The target is a bacterial Imm33-like domain-containing protein.

Target sequence: MADDPAALRTQQEALCARHGLQAVEPEEMVAVAMSTLGRMPIYGTRIALSEGDNVSWFFHCGEYSDADDFYQPLHAAHLSTYLPSVLPYLRLPPGARFIIDAAGYEDIWMA

Starting nanobody, numbered sequentially along its chain: QVQLQESGGGLVQPGGSLRLSCAASGFPVSTYFMYWVRQAPGEGREWVSVILSRGGTTYYADSVKGRFTIARDNVKNTLYLLMDSLKSDDTAVYYCAALSFSSGMPGVPDHWGQGTQVTVSS

Here is the predicted structure of the unmutated complex.
């Protein structure tokens, strides 16, 4: 059920539709602050891609840092293992921001 | 425009308590994500706590859980950090910070106070 790609895409598209947003295909790579996994809340940011870039999604949990090595690249297919709770949001268009937690908190906005 | 001003820092003995205040203007504190962040001498910034905009759910760094409490007073438009059982490791400048919804990167506050010094020393 959670691993059904068609069901996930439908969920992602429905989320976008609920907010009046057009779904946008995610890139194969995302950026994750791996050292923060397990903390709360969970933060997501999707930026507009510059020419030559292949990562638009940035995720971190709890504590942020401005260190140059805070984010690490991760293949999006691995999100189901490391940070599955962000999967419903992956088709939110560039400019999207969200904050979620394990207890059902959800804020989504466009910057 | 958004302004944040901290107060209430000072010198305290180990085991003591302090209450930090952060007076906010230019926005209601209930509508942004509000944070306390600290920076010890020679170290990077360490996130301490957040209070979420709706419902007031709070989260804390492991190093302060059970000792510190973040709170807000929507009438006075003020954020608080109640600090108990203070240890020398809590010595730092404490910053009040806010994340706006319009342009902020979530978890990276875009408005900061000037900080208030807390020193825990025998």
């Amino acid at each position: 059920m959670a691993d059904d790609p068609a069901a996930l895409r439908t969920q992602q598209e429905a989320l976008c539709a609920r907010h009046g947003l057009q779904a946008v295909e995610p890139e194969e790579m995302v950026a994750v602050a791996m050292s923060t996994l397990g903390r709360m809340p969970i933060y997501g940011t999707r930026i507009a891609l510059s020419e030559g870039d292949n990562v638009s999604w940035f995720f971190h949990c709890g504590e942020y840092s401005d260190a140059d090595d805070f984010y690490q690249p991760l293949h999006a297919a691995h999100l189901s293992t490391y940070l599955p709770s962000v999967l419903p949001y992956l088709r939110l268009p560039p400019g999207a921001r969200f904050i979620i937690d394990a207890a059902g908190y959800e804020d989504i906005w466009m910057a | 425009q958004v302004q944040l001003q901290e107060s209430g820092g000072g010198l305290v003995q180990p085991g003591g308590s302090l209450r930090l205040s952060c007076a906010a203007s230019g926005f209601p504190v209930s509508t942004y994500f509000m944070y306390w962040v600290r920076q010890a001498p020679g170290e990077g910034r360490e996130w301490v706590s957040v209070i979420l905009s709706r419902g007031g759910t709070t989260y804390y760094a492991d190093s302060v859980k059970g000792r510190f409490t973040i709170a807000r007073d929507n009438v006075k438009n003020t954020l608080y950090l109640l600090m108990d059982s203070l240890k020398s490791d809590d010595t730092a400048v404490y910053y009040c910070a806010a994340l706006s919804f319009s342009s902020g990167m979530p978890g990276v506050p875009d408005h900061w106070g000037q900080g208030t010094q807390v020193t825990v020393s025998s």

All structures and changes in binding described here are computed predictions, not measurements.

## Variant 1

What does Arg54Lys, in the binder's CDR2, do?

Predicted binding is stronger, and the mutation is kept. Like arginine, lysine forms a salt bridge with target Asp107 and a hydrogen bond to the backbone of Glu106. It also lies against target Tyr105 and Asp107 and makes a backbone hydrogen bond to Tyr105, while binder Leu52 gains contact with target Ile99. The smaller cation probably fits this strand edge more closely.

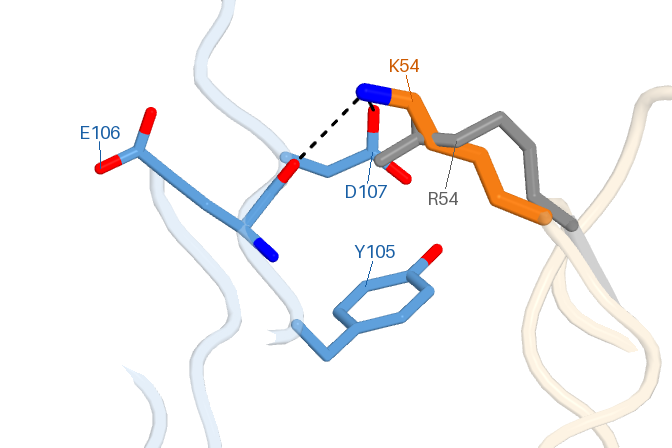
Arg54Lys, with the old side chain in gray, the new one in orange, and target Tyr105, Glu106 and Asp107 in blue. Here and below, any dashes link polar atoms that lie close in one sampled model; the description keeps to bonds found in a majority of the models.

## Variant 2

How does Ser53Gly, next door in CDR2, compare with the best design so far?

It is inferior by the score. Serine hydrogen-bonds to target Tyr105 and Asp107, but the glycine variant cannot be placed reliably, so its contacts are unknown. Glycine may make the loop too flexible.

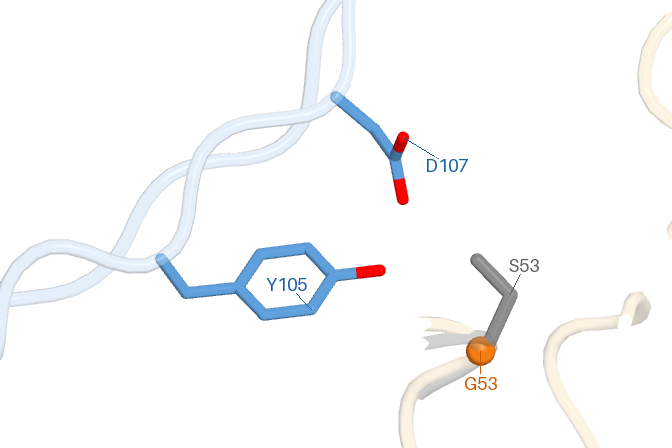
Ser53Gly beside target Tyr105 and Asp107.

## Variant 3

What follows from Leu52Val/Tyr59Ile, both in CDR2?

The result is a large predicted loss. Binder Leu52 had rested on target Ile99 and Tyr105, and binder Tyr59 on target Met40, Pro41 and Asp101, with a hydrogen bond to that aspartate. The variant has no dependable pose. Its shorter, branched side chains may fail to reach these surfaces, though the two effects cannot be separated.

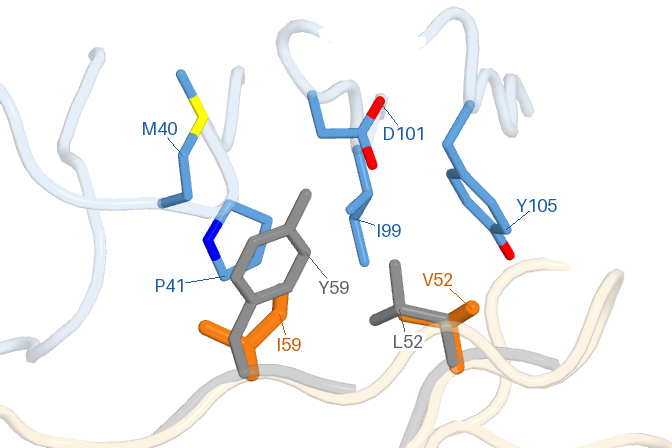
Leu52Val/Tyr59Ile laid onto the earlier design's pose, with target Met40, Pro41, Ile99, Asp101 and Tyr105.

## Variant 4

How does the binder respond to Ser53Asn in CDR2?

The mutation is predicted to be about neutral, and serine stays. Asparagine only grazes target Tyr105 and Asp107, where serine made hydrogen bonds. Those bonds therefore seem dispensable, which suggests that glycine's earlier loss has more to do with loop shape.

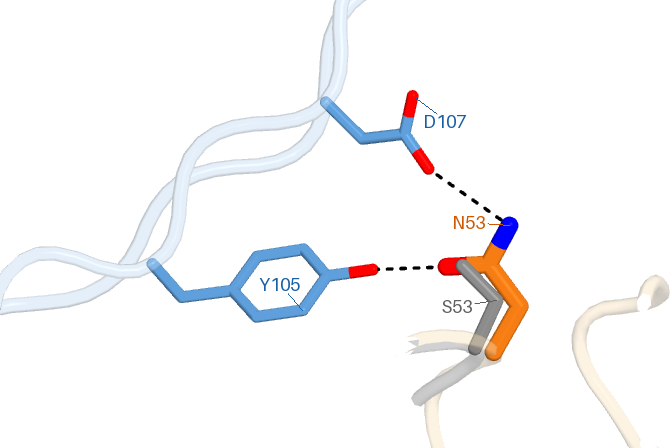
Ser53Asn with target Tyr105 and Asp107.

## Variant 5

What happens with Tyr35Trp/Lys54Tyr, in CDR1 and CDR2?

The modelled interaction gets weaker. Either ring at binder position 35 scarcely meets target Tyr43. At position 54, tyrosine keeps contact with target Tyr105 and Asp107 and the bond to the Glu106 backbone, but loses the salt bridge and the backbone bond to Tyr105. These losses are a plausible cause, although a cost from tryptophan cannot be excluded.

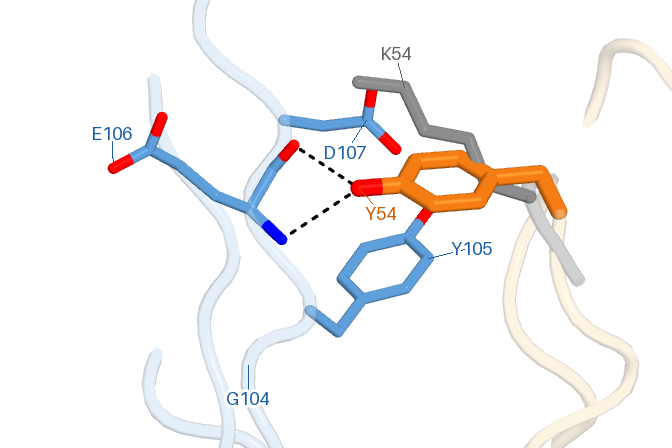
Lys54Tyr among target Gly104, Tyr105, Glu106 and Asp107.

## Variant 6

What is the effect of Phe101Arg in CDR3?

It is predicted to be beneficial and is carried forward. Phenylalanine lay against target Asp107 and Trp109. Arginine stays against the tryptophan, makes a backbone hydrogen bond to it and forms a salt bridge with Asp107. A long cation probably suits this pairing of an acid and an aromatic ring.

Elsewhere, binder Met105 gains contact with target Phe58. Binder Phe33 leaves target Asp107, and binder Trp47 and Ser53 each lose a hydrogen bond, to target Glu63 and Tyr105 respectively.

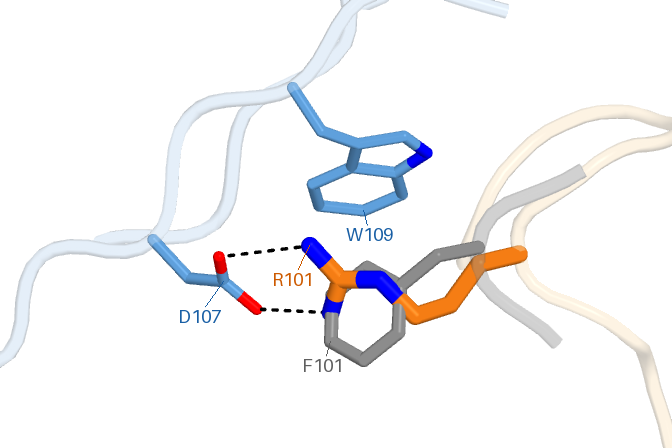
Phe101Arg next to target Asp107 and Trp109.

## Variant 7

How does Tyr59Ala in CDR2 fare?

Predicted binding is far weaker. Alanine removes the ring that covered target Met40, Pro41 and Asp101, along with the hydroxyl able to bond to Asp101, and no trustworthy pose emerges. This single mutation shows that the tyrosine matters, and suggests that its removal contributed to the loss with Leu52Val/Tyr59Ile.

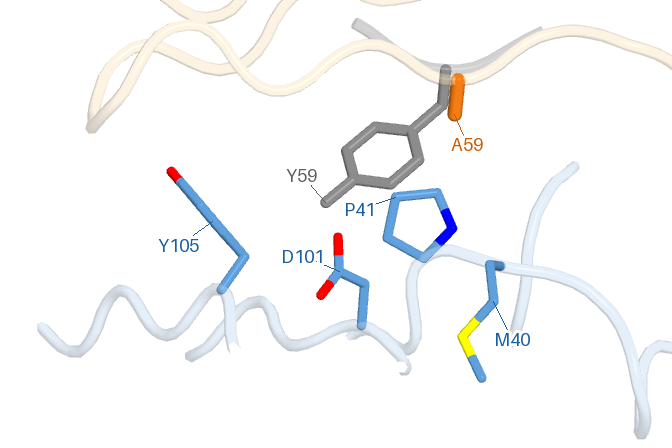
Tyr59Ala with target Met40, Pro41, Asp101 and Tyr105.

## Variant 8

What comes of Leu52Tyr/Val108Ile, in CDR2 and CDR3?

The pair is far inferior by the score. Tyrosine retains leucine's contacts with target Ile99 and Tyr105 and adds Pro41. Isoleucine sits on target Tyr64 as valine did, and binder Trp47 now meets that residue too. The contacts do not explain the result. Crowding is possible, but neither mutation is tested alone.

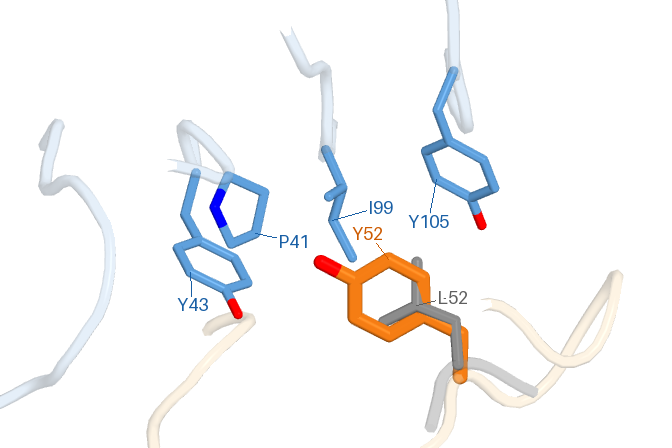
Leu52Tyr among target Pro41, Tyr43, Ile99 and Tyr105.

## Variant 9

Where does Phe33Asn/Thr57Arg, in CDR1 and CDR2, stand against the best design so far?

It is superior by the score, and both mutations are kept. Arginine preserves threonine's contact with target Tyr105 and adds a salt bridge to Asp101. Asparagine gives up phenylalanine's packing against target Ile99 and Trp109, only brushing the former, and binder Met105 loses target Phe58. The new charge pair is a likely contributor, but its share is not isolated.

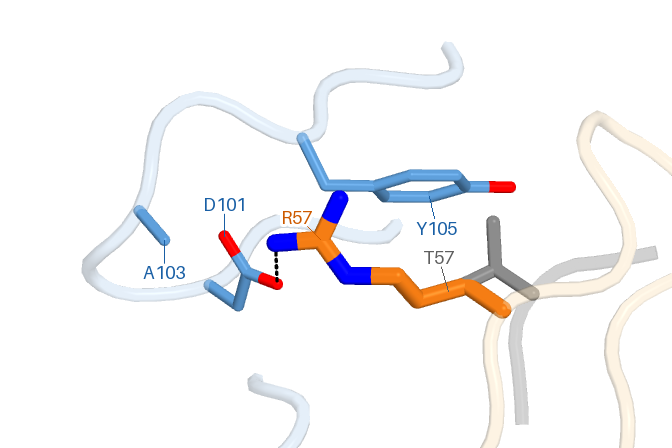
Thr57Arg near target Asp101, Ala103 and Tyr105.

## Variant 10

What does Pro106Val do in CDR3?

The modelled interaction gets stronger, so valine is retained. It occupies proline's place among target Tyr43, Arg97, Ile99 and Trp109 and adds a backbone hydrogen bond to Thr45. Neighbouring binder Met105 gains contacts with target Phe58 and Tyr71. Releasing proline's ring constraint may let the loop settle while a similarly sized side chain fills the site.

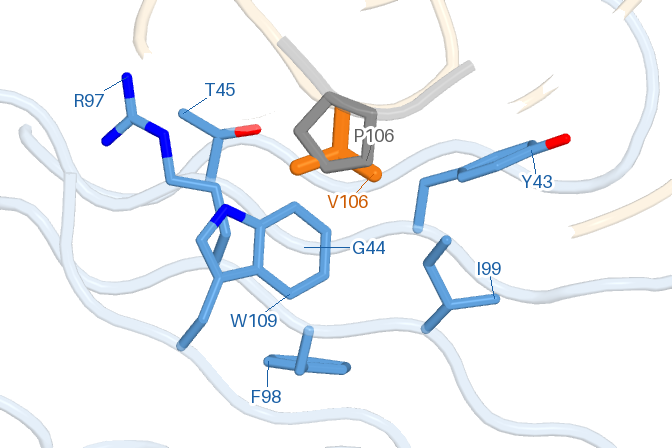
Pro106Val with target Tyr43, Thr45, Arg97, Ile99 and Trp109 among the surrounding residues.

## Variant 11

How does the adjacent CDR3 mutation Gly107Asp turn out?

It is predicted to be deleterious. Glycine lightly touched target Tyr43, His60 and Tyr64, and aspartate skims only the last two. Binder Val106 also loses contact with target Ile99. The added side chain may disturb the loop without finding a partner for its charge.

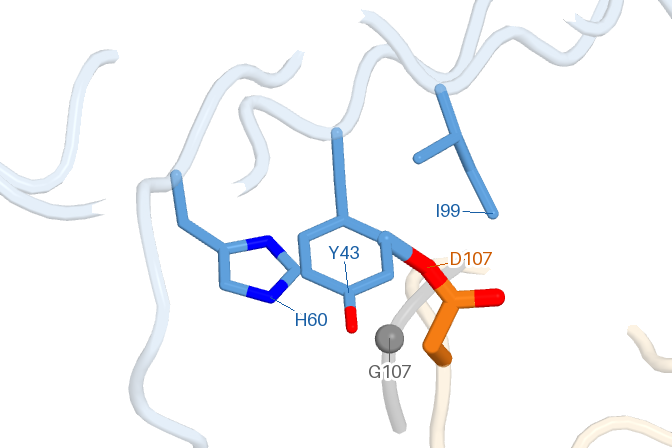
Gly107Asp with target Tyr43, His60 and Ile99.

## Variant 12

What results from Met105Tyr/Gly107Pro, both in CDR3?

Together they bring a predicted loss. Tyrosine trades methionine's contacts with target Thr45, Phe58 and Tyr71 for Ile47, while proline rests on target His60, which glycine hardly reached. Between them, binder Val106 loses its packing with target Tyr43 and Arg97 and its backbone bond to Thr45. The loop appears to shift, and either mutation could be responsible.

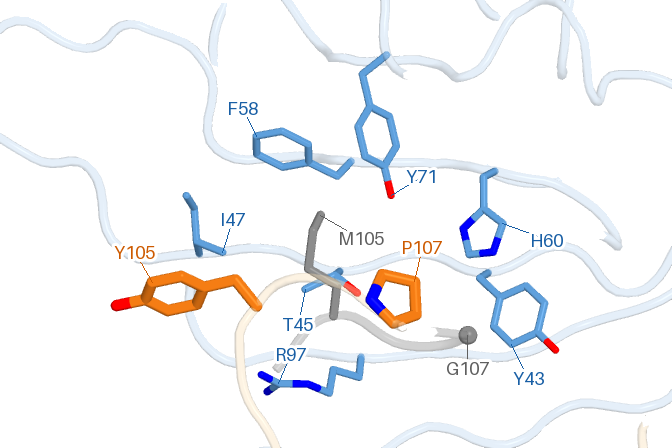
Met105Tyr/Gly107Pro with target Tyr43, Thr45, Ile47, Phe58, His60, Tyr71 and Arg97.

## Variant 13

Back in CDR2, what does Lys54Ile do?

Predicted binding is weaker. In the best design so far, lysine touches target Asp107 without a modelled salt bridge. Isoleucine preserves that contact and the backbone bond to target Tyr105, but loses the hydrogen bond to the Glu106 backbone. A purely nonpolar side chain seems ill suited to this polar edge.

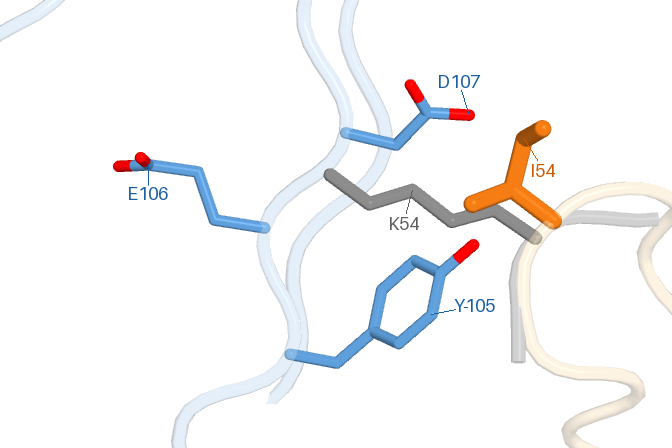
Lys54Ile beside target Tyr105, Glu106 and Asp107.

## Variant 14

What about Lys54Trp at the same site?

This variant is inferior by the score, so lysine stays. Tryptophan keeps the backbone bond to target Tyr105 and the contact with Asp107, and adds packing against Tyr105, but the bond to Glu106 disappears. Taken together, the variants here suggest a preference for a slender, positively charged hydrogen-bond donor.

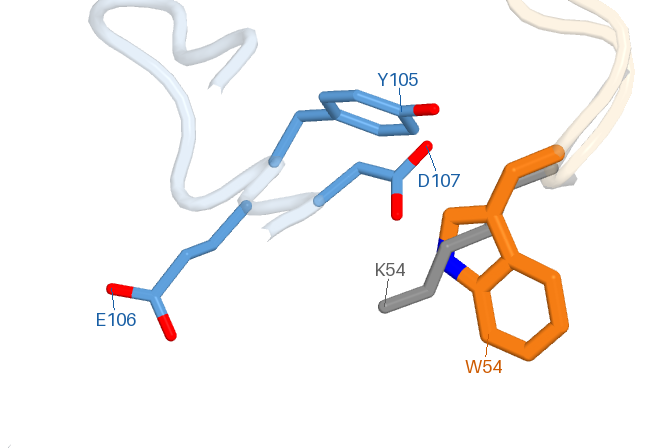
Lys54Trp beside target Tyr105, Glu106 and Asp107.

## Variant 15

How does Val106Leu in CDR3 compare?

The modelled interaction gets weaker. Leucine retains contacts with target Tyr43, Arg97 and Trp109 and the backbone bond to Thr45, but loses Ile99. Binder Met105 loses target Tyr71, although binder Ser103 gains a backbone bond to target Arg97. Valine's compact shape probably fits this site better than the longer leucine.

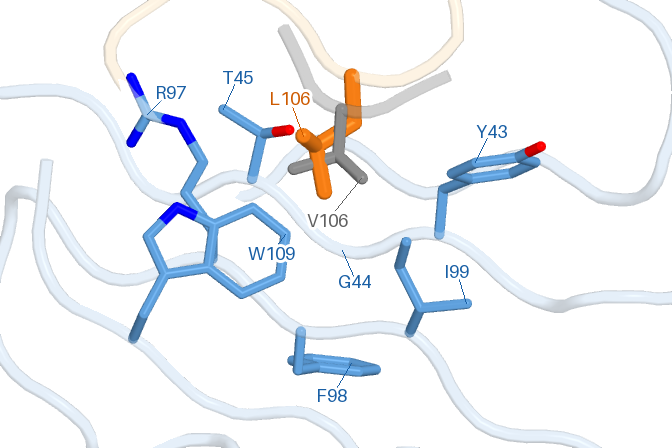
Val106Leu with nearby target residues including Tyr43, Thr45, Arg97, Ile99 and Trp109.

## Variant 16

What is the outcome of Ser102Ile in CDR3?

Predicted binding is essentially unchanged, and the mutation is not kept. Both side chains make only glancing contact with target Ala111. The position seems to lie at the rim, where extra hydrophobic surface has little to cover.

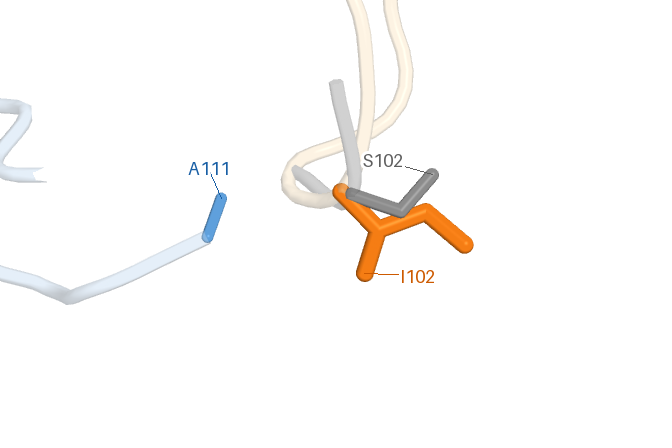
Ser102Ile near target Ala111.

## Variant 17

How does Asn33Val/Gly104Leu, in CDR1 and CDR3, fare?

It gives a predicted gain, and both mutations are kept. Valine barely reaches target Ile99, much like asparagine, and leucine keeps glycine's backbone bond to target Arg97. Elsewhere, binder Trp47 leaves target Gly62 to lie against Tyr64 and hydrogen-bond to its backbone, and binder Leu52 gains target Pro41. The mutated residues' own contacts do not explain the gain. The binder may sit a little differently, but neither mutation can be credited alone.

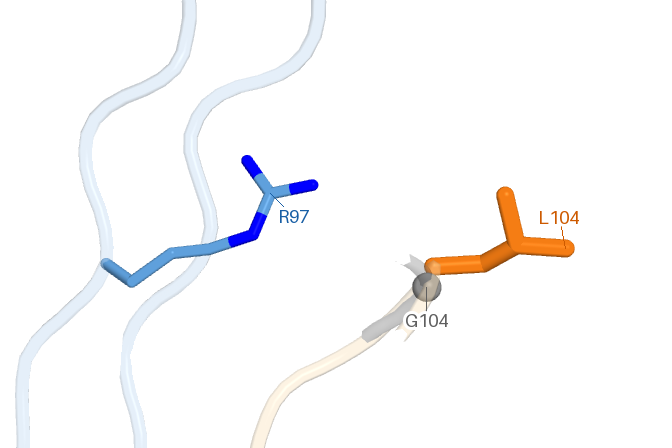
Gly104Leu beside target Arg97.

## The overall best design

The best design carries Phe33Val/Arg54Lys/Thr57Arg/Phe101Arg/Gly104Leu/Pro106Val, and its predicted binding is far stronger than that of the start.

Final sequence: QVQLQESGGGLVQPGGSLRLSCAASGFPVSTYVMYWVRQAPGEGREWVSVILSKGGRTYYADSVKGRFTIARDNVKNTLYLLMDSLKSDDTAVYYCAALSRSSLMVGVPDHWGQGTQVTVSS

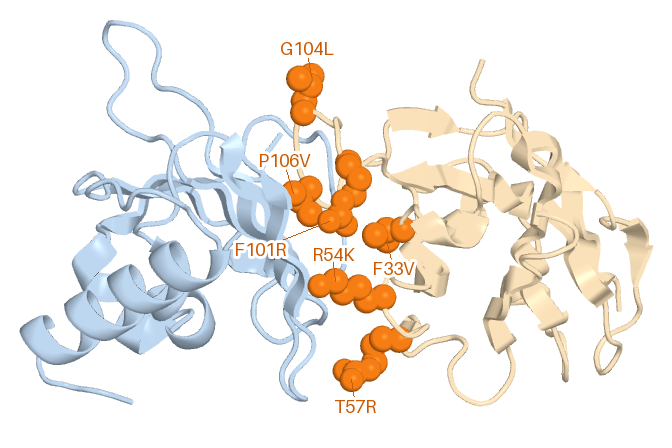
The whole final complex, with the target in pale blue, the binder in pale orange and the side chains that differ from the start as orange spheres.

## What this target wants

The predictions favor positive side chains facing the target's aspartates. Binder Lys54 and Arg101 both pair with target Asp107 in the final model, and each is supported by a single mutation. Binder Arg57 pairs with target Asp101, though it is tested only alongside another change.

They also favor closely fitted packing. In CDR2, binder Tyr59 covers target Met40 and Pro41 and bonds to Asp101, while binder Leu52 meets target Pro41, Ile99 and Tyr105. In CDR3, a compact valine at 106 sits among target Tyr43, Arg97, Ile99 and Trp109 and bonds through its backbone to Thr45. Beside it, binder Met105 reaches target Thr45 and Phe58. Asparagine at binder position 53 and isoleucine at 102 are tolerated without a predicted gain.

The predictions disfavor bulky or nonpolar replacements for binder Lys54, removal of the ring at 59, glycine at 53, leucine at 106 and aspartate at 107. Replacing binder Leu52 or Met105 also looks risky, although that evidence comes only from paired mutations.